Side-chain swaps in a nanobody directed at a DUF4397 domain-containing protein

The surface covered by this nanobody is made mostly of beta strands, with an adjoining loop, and it mixes charged and hydrophobic side chains. It belongs to a DUF4397 domain-containing protein from Leptolyngbyaceae. All structures and outcomes here are computed, with none measured in the laboratory.

Target sequence: MAAIYVVIHNQNDVAMSSINGELILVLVARDGAIEAQQPVDIRTATATFQDVPAGNYTIVARHPDLTPTETRYDVGVAENAILGVRYTYNEAQRRLLLIETEMRFLP

Starting binder: QLQLVESGGGLVQAGGSMRLSCAASGSVIGKSMGWHRQAPGKQRELVAAINGGSTFYDDSVKGRFTISRDNTKNTVYLQMNSLKVEDTAVYYCARRLIAEGGRTYWGQGTQVTVSS

Folding the sequences together gives this model.
């Protein structure tokens, strides 16, 4: 089993959770099917998916006012690991700058 | 606790070059590190980042700035070429932790002043 943590930040690495009163939605898909989805936390701009099977995932950040409105990121998640994913946007332009990942293995 | 110490800033004429250094108290291998800058009267902004073998550059510096690291010295560099007056800012080294909700640890900053 594994965990996936997704965070949405602006260009100053500050939480960017909502635009026009609507929270950014995070989805995780495996084998072409949505496994889970949740809006990010309003305070921390995080979405967490615990106790997920290891495998190949597509992580999606979605909001109608982002550019692009939907950003997909394909990633493998190892057994007994925590995957972190960060989407960084220019907040004023609502434009994606980069996606970064870190994976930490549990003892 | 993680410590980041920037050096290499100063005064330079437009068109010149400068290299900033960021010494980290812990390993930087495979970790998200970056340089941000804050120009007078503006918000701090991401300039460049390195994570694993991947790099990012803001459009305003692309082709002129290069981020790199020396894993044996736990040091991250920013090579700045063809400097413009608009590059004048305080430059901050950052450890851009991603796991478990993300957190950024900042250095104290180093002033870069580009004169015309």
């Amino acid at each position: 089993m594994a965990a996936i943590y997704v965070v949405i930040h602006n260009q100053n690495d500050v939480a960017m959770s909502s635009i026009n009163g609507e929270l950014i939605l995070v989805l995780v898909a495996r084998d072409g099917a949505i496994e889970a989805q949740q809006p990010v936390d309003i305070r921390t701009a995080t979405a967490t998916f615990q106790d997920v099977p290891a495998g190949n995932y597509t992580i999606v950040a979605r909001h109608p006012d982002l550019t692009p409105t939907e950003t997909r990121y394909d990633v493998g998640v190892a057994e007994n690991a925590i995957l972190g994913v960060r989407y960084t946007y220019n907040e004023a332009q609502r434009r994606l700058l980069l996606i970064e990942t870190e994976m930490r293995f549990l003892p | 606790q993680l410590q980041l110490v920037e050096s290499g800033g100063g005064l330079v004429q437009a068109g010149g070059s400068m290299r900033l250094s960021c010494a980290a108290s812990g390993s930087v291998i495979g970790k998200s590190m970056g340089w941000h800058r804050q120009a007078p009267g503006k918000q701090r902004e991401l300039v460049a980042a390195i994570n694993g073998g991947s790099t990012f550059y803001d459009d305003s510096v692309k082709g002129r700035f290069t981020i790199s690291r020396d894993n044996t010295k736990n040091t991250v560099y920013l090579q700045m070429n063809s400097l413009k007056v608009e590059d004048t800012a305080v430059y901050y080294c950052a450890r851009r932790l991603i796991a478990e909700g993300g957190r950024t640890y900042w250095g104290q900053g180093t002033q870069v002043t580009v004169s015309s």

Numbering is sequential along each chain and follows no antibody scheme. At the start, the binder's CDR3 loop lies across target G84 to R86 and E100 to R104 and reaches target Y5 and D13, while CDR1 and CDR2 meet the target strand running from L97 to E102. Each step makes swaps in the parent, the best design up to that point.

1. The binder takes S to P at position 32, in CDR1, and A to L at position 99, in CDR3. S32 hydrogen-bonds to target E100 and E102, while A99 only grazes target G84 and E102. Following these swaps, the binder is predicted to bind more tightly, and it becomes the parent. P32 rests on target E102, and L99 on target Y5, G84 and R104. Leucine probably covers surface that alanine cannot reach, though neither swap can be credited alone.

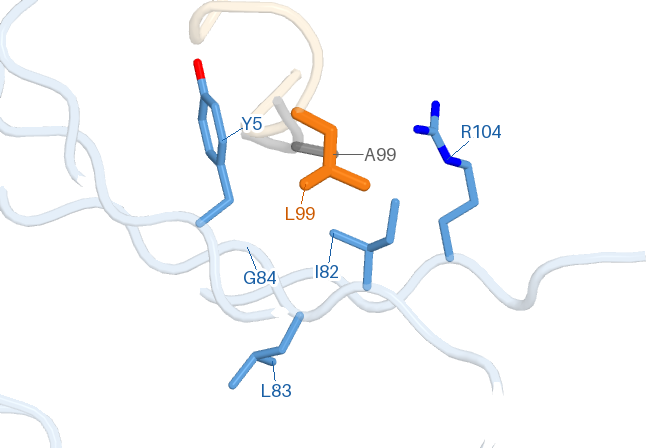
A to L at position 99, with the old side chain gray, the new one orange, and target Y5, I82, G84 and R104 blue. The close-ups each come from a single predicted structure, whose polar contacts are dashed; only those that persist from model to model count as bonds in the text.

2. The swaps are P to K at position 32 and I to Y at position 98, in CDR3. P32 touches target E102, and I98 nestles against target G84 to R86 and E100 to E102. One would expect this variant to bind far more weakly than the parent. No reliable placement emerges, so crowding by the tyrosine ring is only a conjecture.

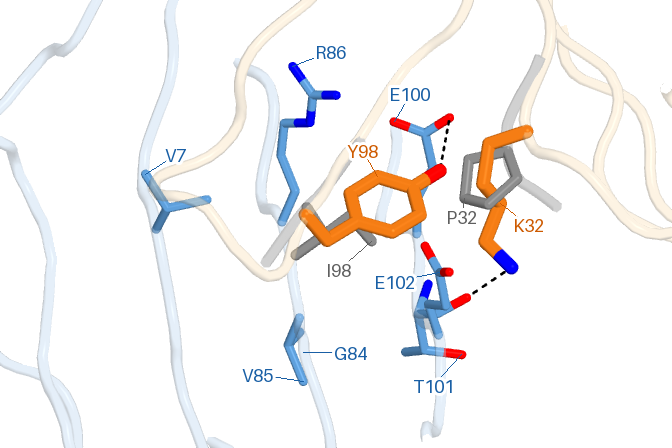
I to Y at position 98 and P to K at position 32, with target G84, R86 and E102.

3. This step combines F to Y at position 56, in CDR2, with G to P at position 102, in CDR3. F56 lies on target L97 and L98, and G102 skims target Y5, H9 and R86. Once these swaps are made, the binder is expected to grip more tightly, and both are carried forward. Y56 keeps the leucine contacts, P102 meets target H9, and binder L99 gains target I82 and a backbone hydrogen bond to target E102. Proline may steady the loop, although its share is unresolved.

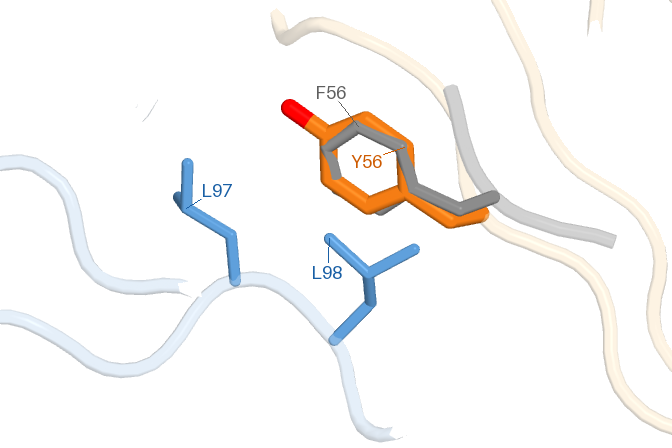
F to Y at position 56, with target L97 and L98.

4. K to Y at position 31, in CDR1, accompanies R to Q at position 96, in CDR3. K31 has no lasting contact, whereas R96 forms salt bridges with target D13 and E100. The prediction is that this pair greatly weakens binding. Y31 leans on target E102 and Q96 hydrogen-bonds to target R86, but the arginine's salt bridges vanish, as does that from binder R95 to target E102. Lost charge pairing is the likely cost.

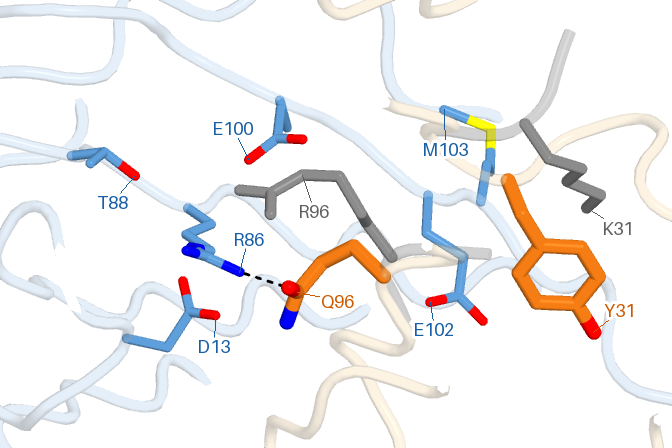
R to Q at position 96 and K to Y at position 31, with target D13, R86, E100 and E102.

5. Next come P to N at position 32 and R to S at position 96. P32 now sits against target E100 and E102, and R96 bridges target D13 and E100. Predicted affinity is greatly diminished versus the parent. N32 hydrogen-bonds to the backbone of target T101, which binder N51 releases, and S96 to target R86 and E100. Neutral hydrogen bonds seem a poor substitute for arginine's charge, though either swap may contribute.

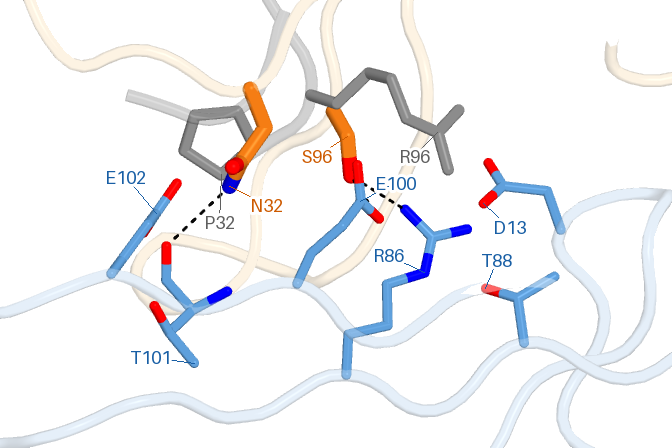
R to S at position 96 and P to N at position 32, with target D13, R86, E100 and T101.

6. The lone swap is I to L at position 98. The isoleucine contacts target Y5, G84 to R86 and E100 to E102. Following this swap, the binder is predicted to bind much less tightly. L98 occupies the same site but misses target Y5 and E100, and both it and binder L99 lose their backbone hydrogen bonds to target E102. Since the side chains are isomers, shape appears to matter beyond hydrophobicity.

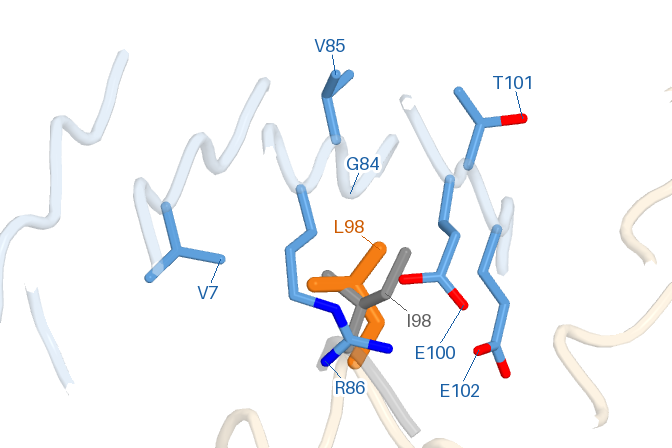
I to L at position 98, with target G84, V85, R86 and E102.

7. P to R at position 32 replaces the ring lying against target E100 and E102. One would expect this variant to bind far more weakly than the parent. R32 forms a salt bridge with target E102 but approaches the positive target R86, while binder R95 loses its own bridge and binder N51 its contacts. The arginine probably displaces more than it supplies.

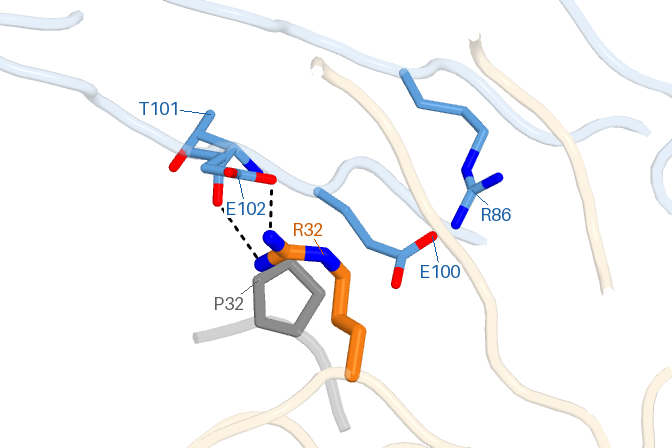
P to R at position 32, with target R86, E100, T101 and E102.

8. This step pairs P to L at position 32 with G to E at position 101, in CDR3. P32 touches target E100 and E102, and G101 has no stable partner. Once both are made, the binder is expected to grip more loosely than the parent. L32 only brushes the target, and binder E101 stays free. Binder R103 gains target Y5 and H9, which apparently fails to offset the lost proline packing and binder R95's broken salt bridge.

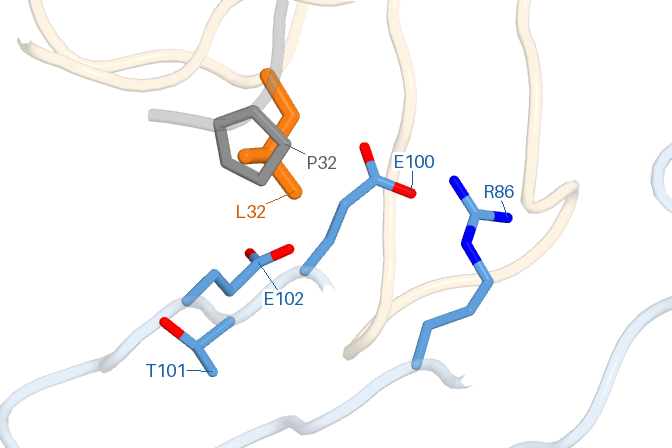
P to L at position 32, with target E100, T101 and E102.

9. P to L at position 32 now accompanies N to E at position 51, in CDR2. Both old residues touch target E100, and N51 hydrogen-bonds to the backbone of target T101. As modelled, the pair weakens binding. L32 makes only glancing contact, and E51 hydrogen-bonds to target T101 but leaves target E100. An added acid may be unwelcome beside this acidic stretch.

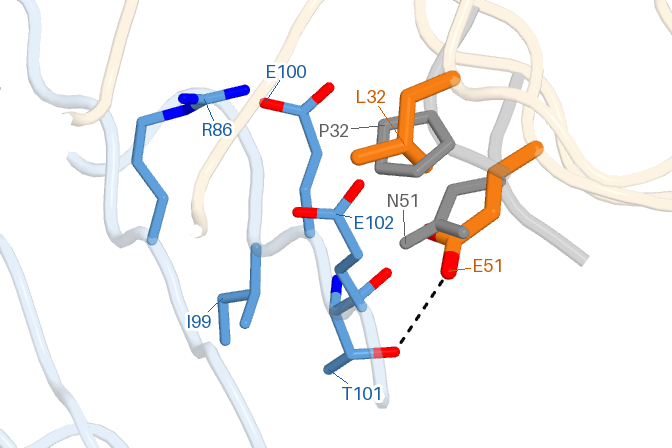
N to E at position 51 and P to L at position 32, with target E100, T101 and E102.

10. L to H at position 99 alters a side chain spanning target Y5, I82, G84, E102 and R104. Computed affinity falls far below the parent's. H99 retains only a faint contact with target Y5, and binder P32 and N51 slip off target E100. The flat, polar ring seems ill suited to the patch that leucine covers.

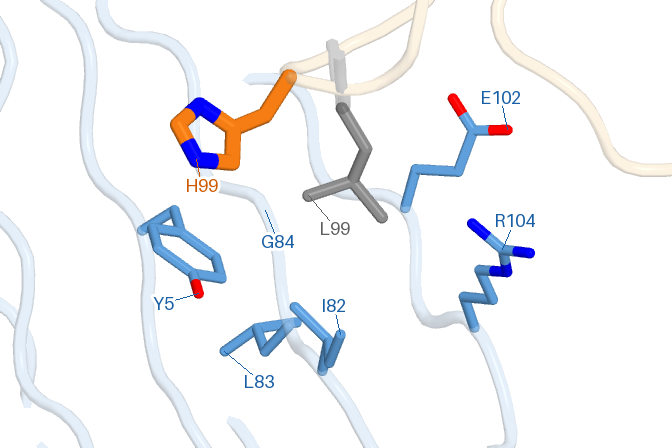
L to H at position 99, with target Y5, I82, E102 and R104.

11. The swaps are N to S at position 51 and Y to I at position 56. N51 engages target E100 and T101, and Y56 covers target L97 and L98. Following these swaps, the binder is predicted to bind much less tightly. S51 still touches target E100 and I56 the leucines, but the hydrogen bond to target T101 is gone. That loss or the missing aromatic face could be responsible.

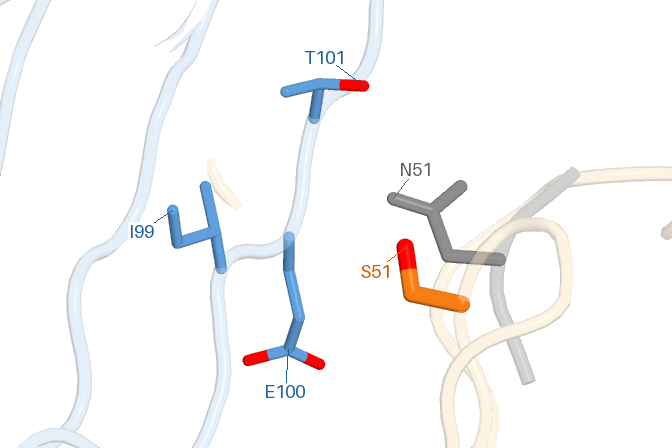
N to S at position 51, with target I99, E100 and T101.

12. L to A at position 99 and P to G at position 102 restore starting residues. L99 covers the patch around target Y5 and I82, and P102 meets target H9. One would expect this variant to bind more weakly than the parent. Both small residues scarcely reach the target, and binder I98 loses target Y5, suggesting a less snug, more mobile loop.

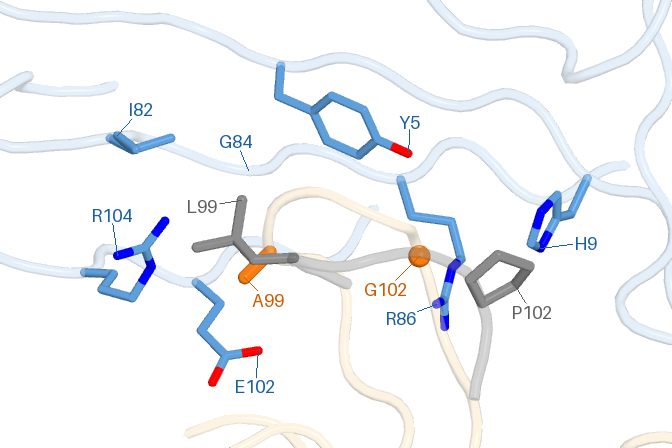
L to A at position 99 and P to G at position 102, with target Y5, H9, I82 and R104.

13. P to L at position 32 joins L to T at position 99. P32 rests on target E100 and E102, and L99 extends from target Y5 to R104. Once these swaps are made, the binder is expected to grip more loosely than the parent. L32 keeps target E102, while T99 hydrogen-bonds to target E102 and R104 but leaves target Y5 and G84. Polar contacts may not repay the lost packing, and binder E100 also loses its salt bridge to target R104.

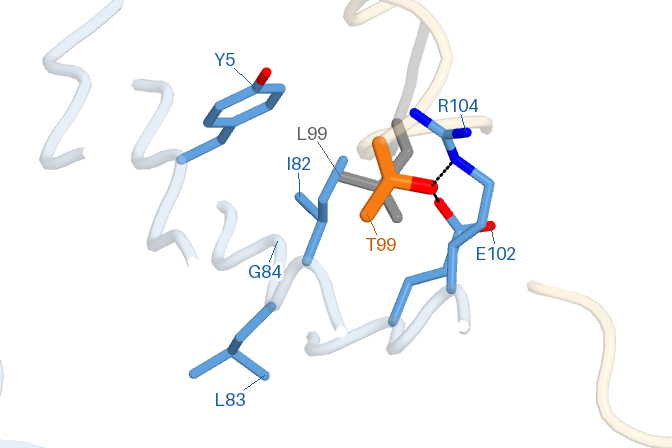
L to T at position 99, with target Y5, I82, E102 and R104.

14. CDR3 takes L to I at position 97 and I to P at position 98. The old residues make backbone hydrogen bonds to target R86 and E102, respectively. The prediction is that these swaps weaken binding. Neither bond survives, although P98 keeps much of the packing. Proline has no amide hydrogen to donate and may also bend the loop.

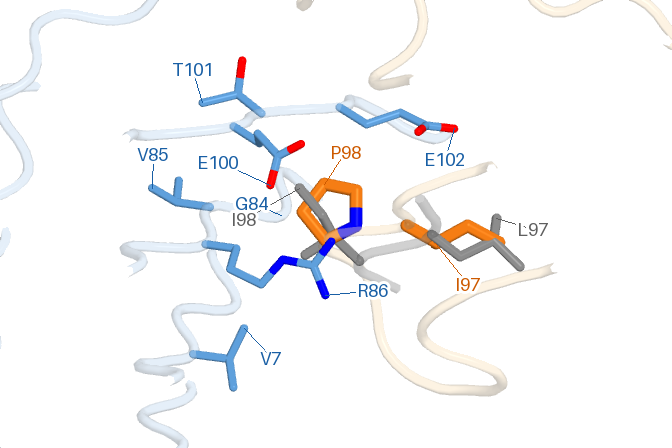
I to P at position 98 and L to I at position 97, with target G84, R86 and E102.

15. A to R at position 49, in CDR2, enlarges a residue that lightly touches target L98 and E100. Predicted affinity is greatly diminished versus the parent. R49 contacts target L98 and forms salt bridges with target D13 and E100, so the contacts do not readily explain the drop. Possibly the new charge is costly near target R86, where binder R96 already pairs with those acids.

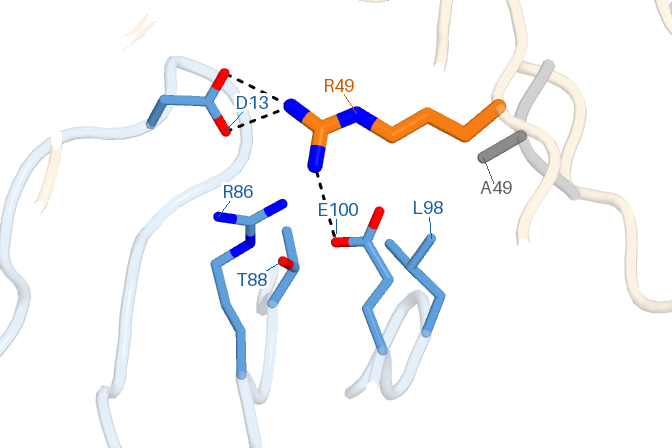
A to R at position 49, with target D13, R86, L98 and E100.

16. This step makes N to K at position 51 and Y to V at position 56. N51 lies against target E100 and T101, and Y56 against target L97 and L98. Following these swaps, the binder is predicted to bind far less tightly. The complex is too uncertain to interpret, though the result echoes step 11, which changes the same pair.

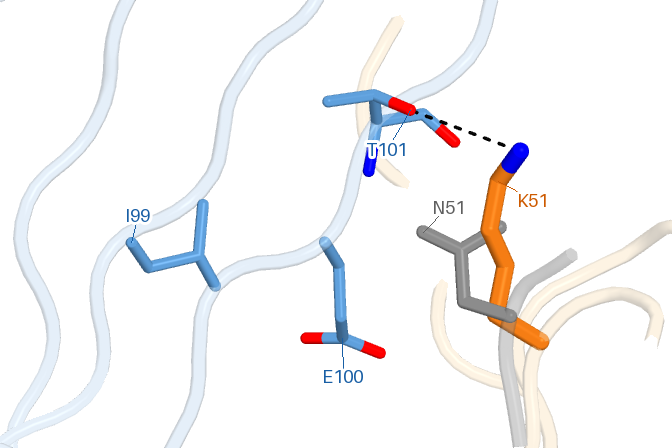
N to K at position 51, with target I99, E100 and T101.

17. R to E at position 96 comes with I to R at position 98. R96 pairs with target D13 and E100, and I98 sits across target V85, T101 and their neighbours. One would expect this variant to bind far more weakly than the parent. No dependable arrangement is found, but an acid facing acids and a charge in a close-packed site are both plausible penalties.

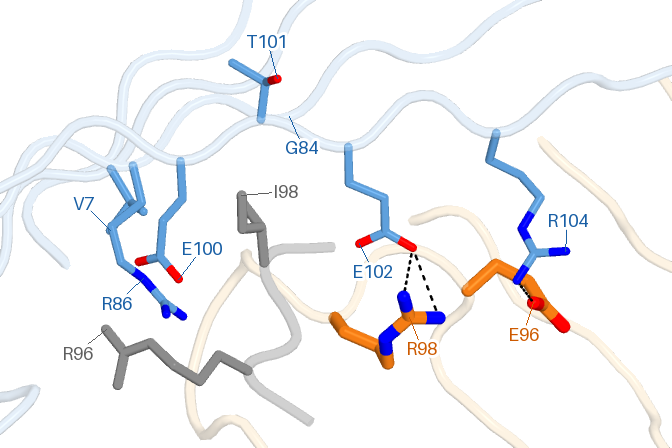
I to R at position 98 and R to E at position 96, with target G84, R86, E100 and E102.

18. The swaps are K to F at position 31 and P to R at position 102. K31 has no steady partner, and P102 touches target H9. Once they are made, the binder is expected to grip about as tightly as the parent, which is kept. F31 lies on target E102, R102 finds no lasting contact, and binder R95 loses its salt bridge. Either these positions are tolerant or the effects cancel.

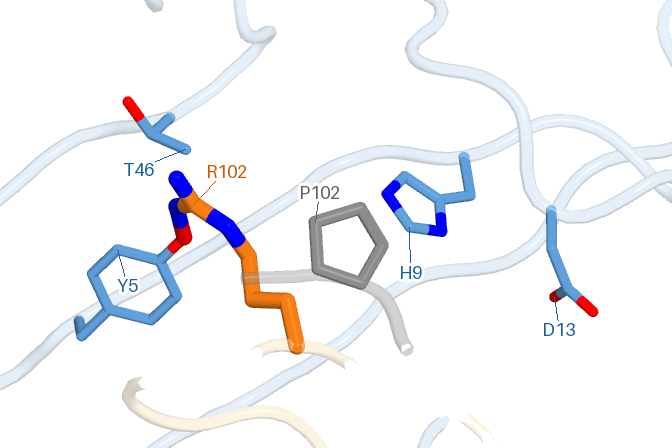
P to R at position 102, with target Y5, H9 and D13.

19. L to A at position 97 shortens a residue whose backbone hydrogen-bonds to target R86. As modelled, the swap strengthens binding, and it is carried forward. A97 makes the same bond, so the contacts do not explain the gain. The leucine side chain may simply be bulk that the loop settles better without.

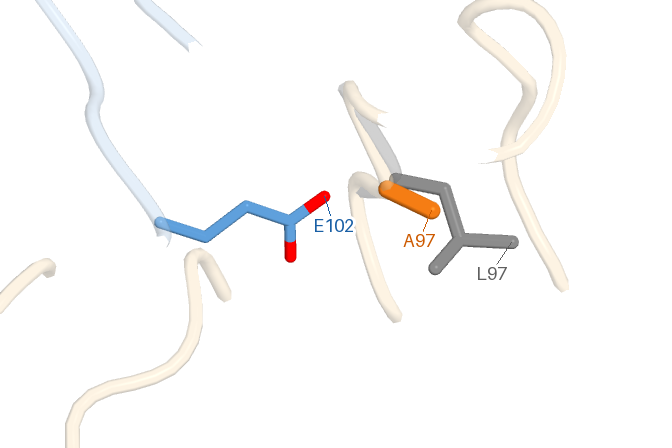
L to A at position 97, with target E102.

The best design is that of step 19, which carries P32, Y56, A97, L99 and P102 and is predicted to bind far more tightly than the starting nanobody, with a confidently modelled interface.

Final binder: QLQLVESGGGLVQAGGSMRLSCAASGSVIGKPMGWHRQAPGKQRELVAAINGGSTYYDDSVKGRFTISRDNTKNTVYLQMNSLKVEDTAVYYCARRAILEGPRTYWGQGTQVTVSS

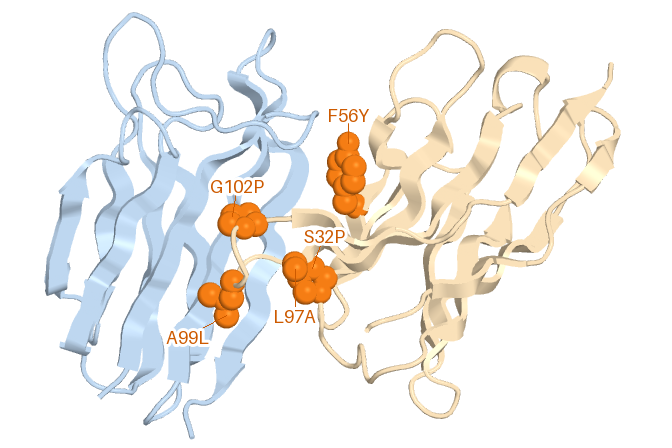
The whole final complex, with the target pale blue, the binder pale orange and side chains that differ from the start as orange spheres.

The predictions favor a binder whose CDR3 fits closely against the target's strands and keeps its backbone hydrogen bonds to target R86 and E102. At its core, binder position 96 calls for arginine to pair with target D13 and E100, position 98 for the particular shape of isoleucine, and position 99 for a hydrophobic leucine over target Y5, I82 and G84. Binder position 97 engages through its backbone, and alanine is preferred there to leucine.

Around this core, the favored binder has a compact proline at 32, asparagine at 51 for the backbone of target T101, and an aromatic ring at 56 over target L97 and L98, although this evidence comes mostly from paired swaps. Binder positions 31 and 102 appear more forgiving. The predictions argue against removing the positive charge at binder position 96, reshaping 98, making 99 polar, or adding arginine at 32 or 49, where even new salt bridges accompany much weaker computed binding.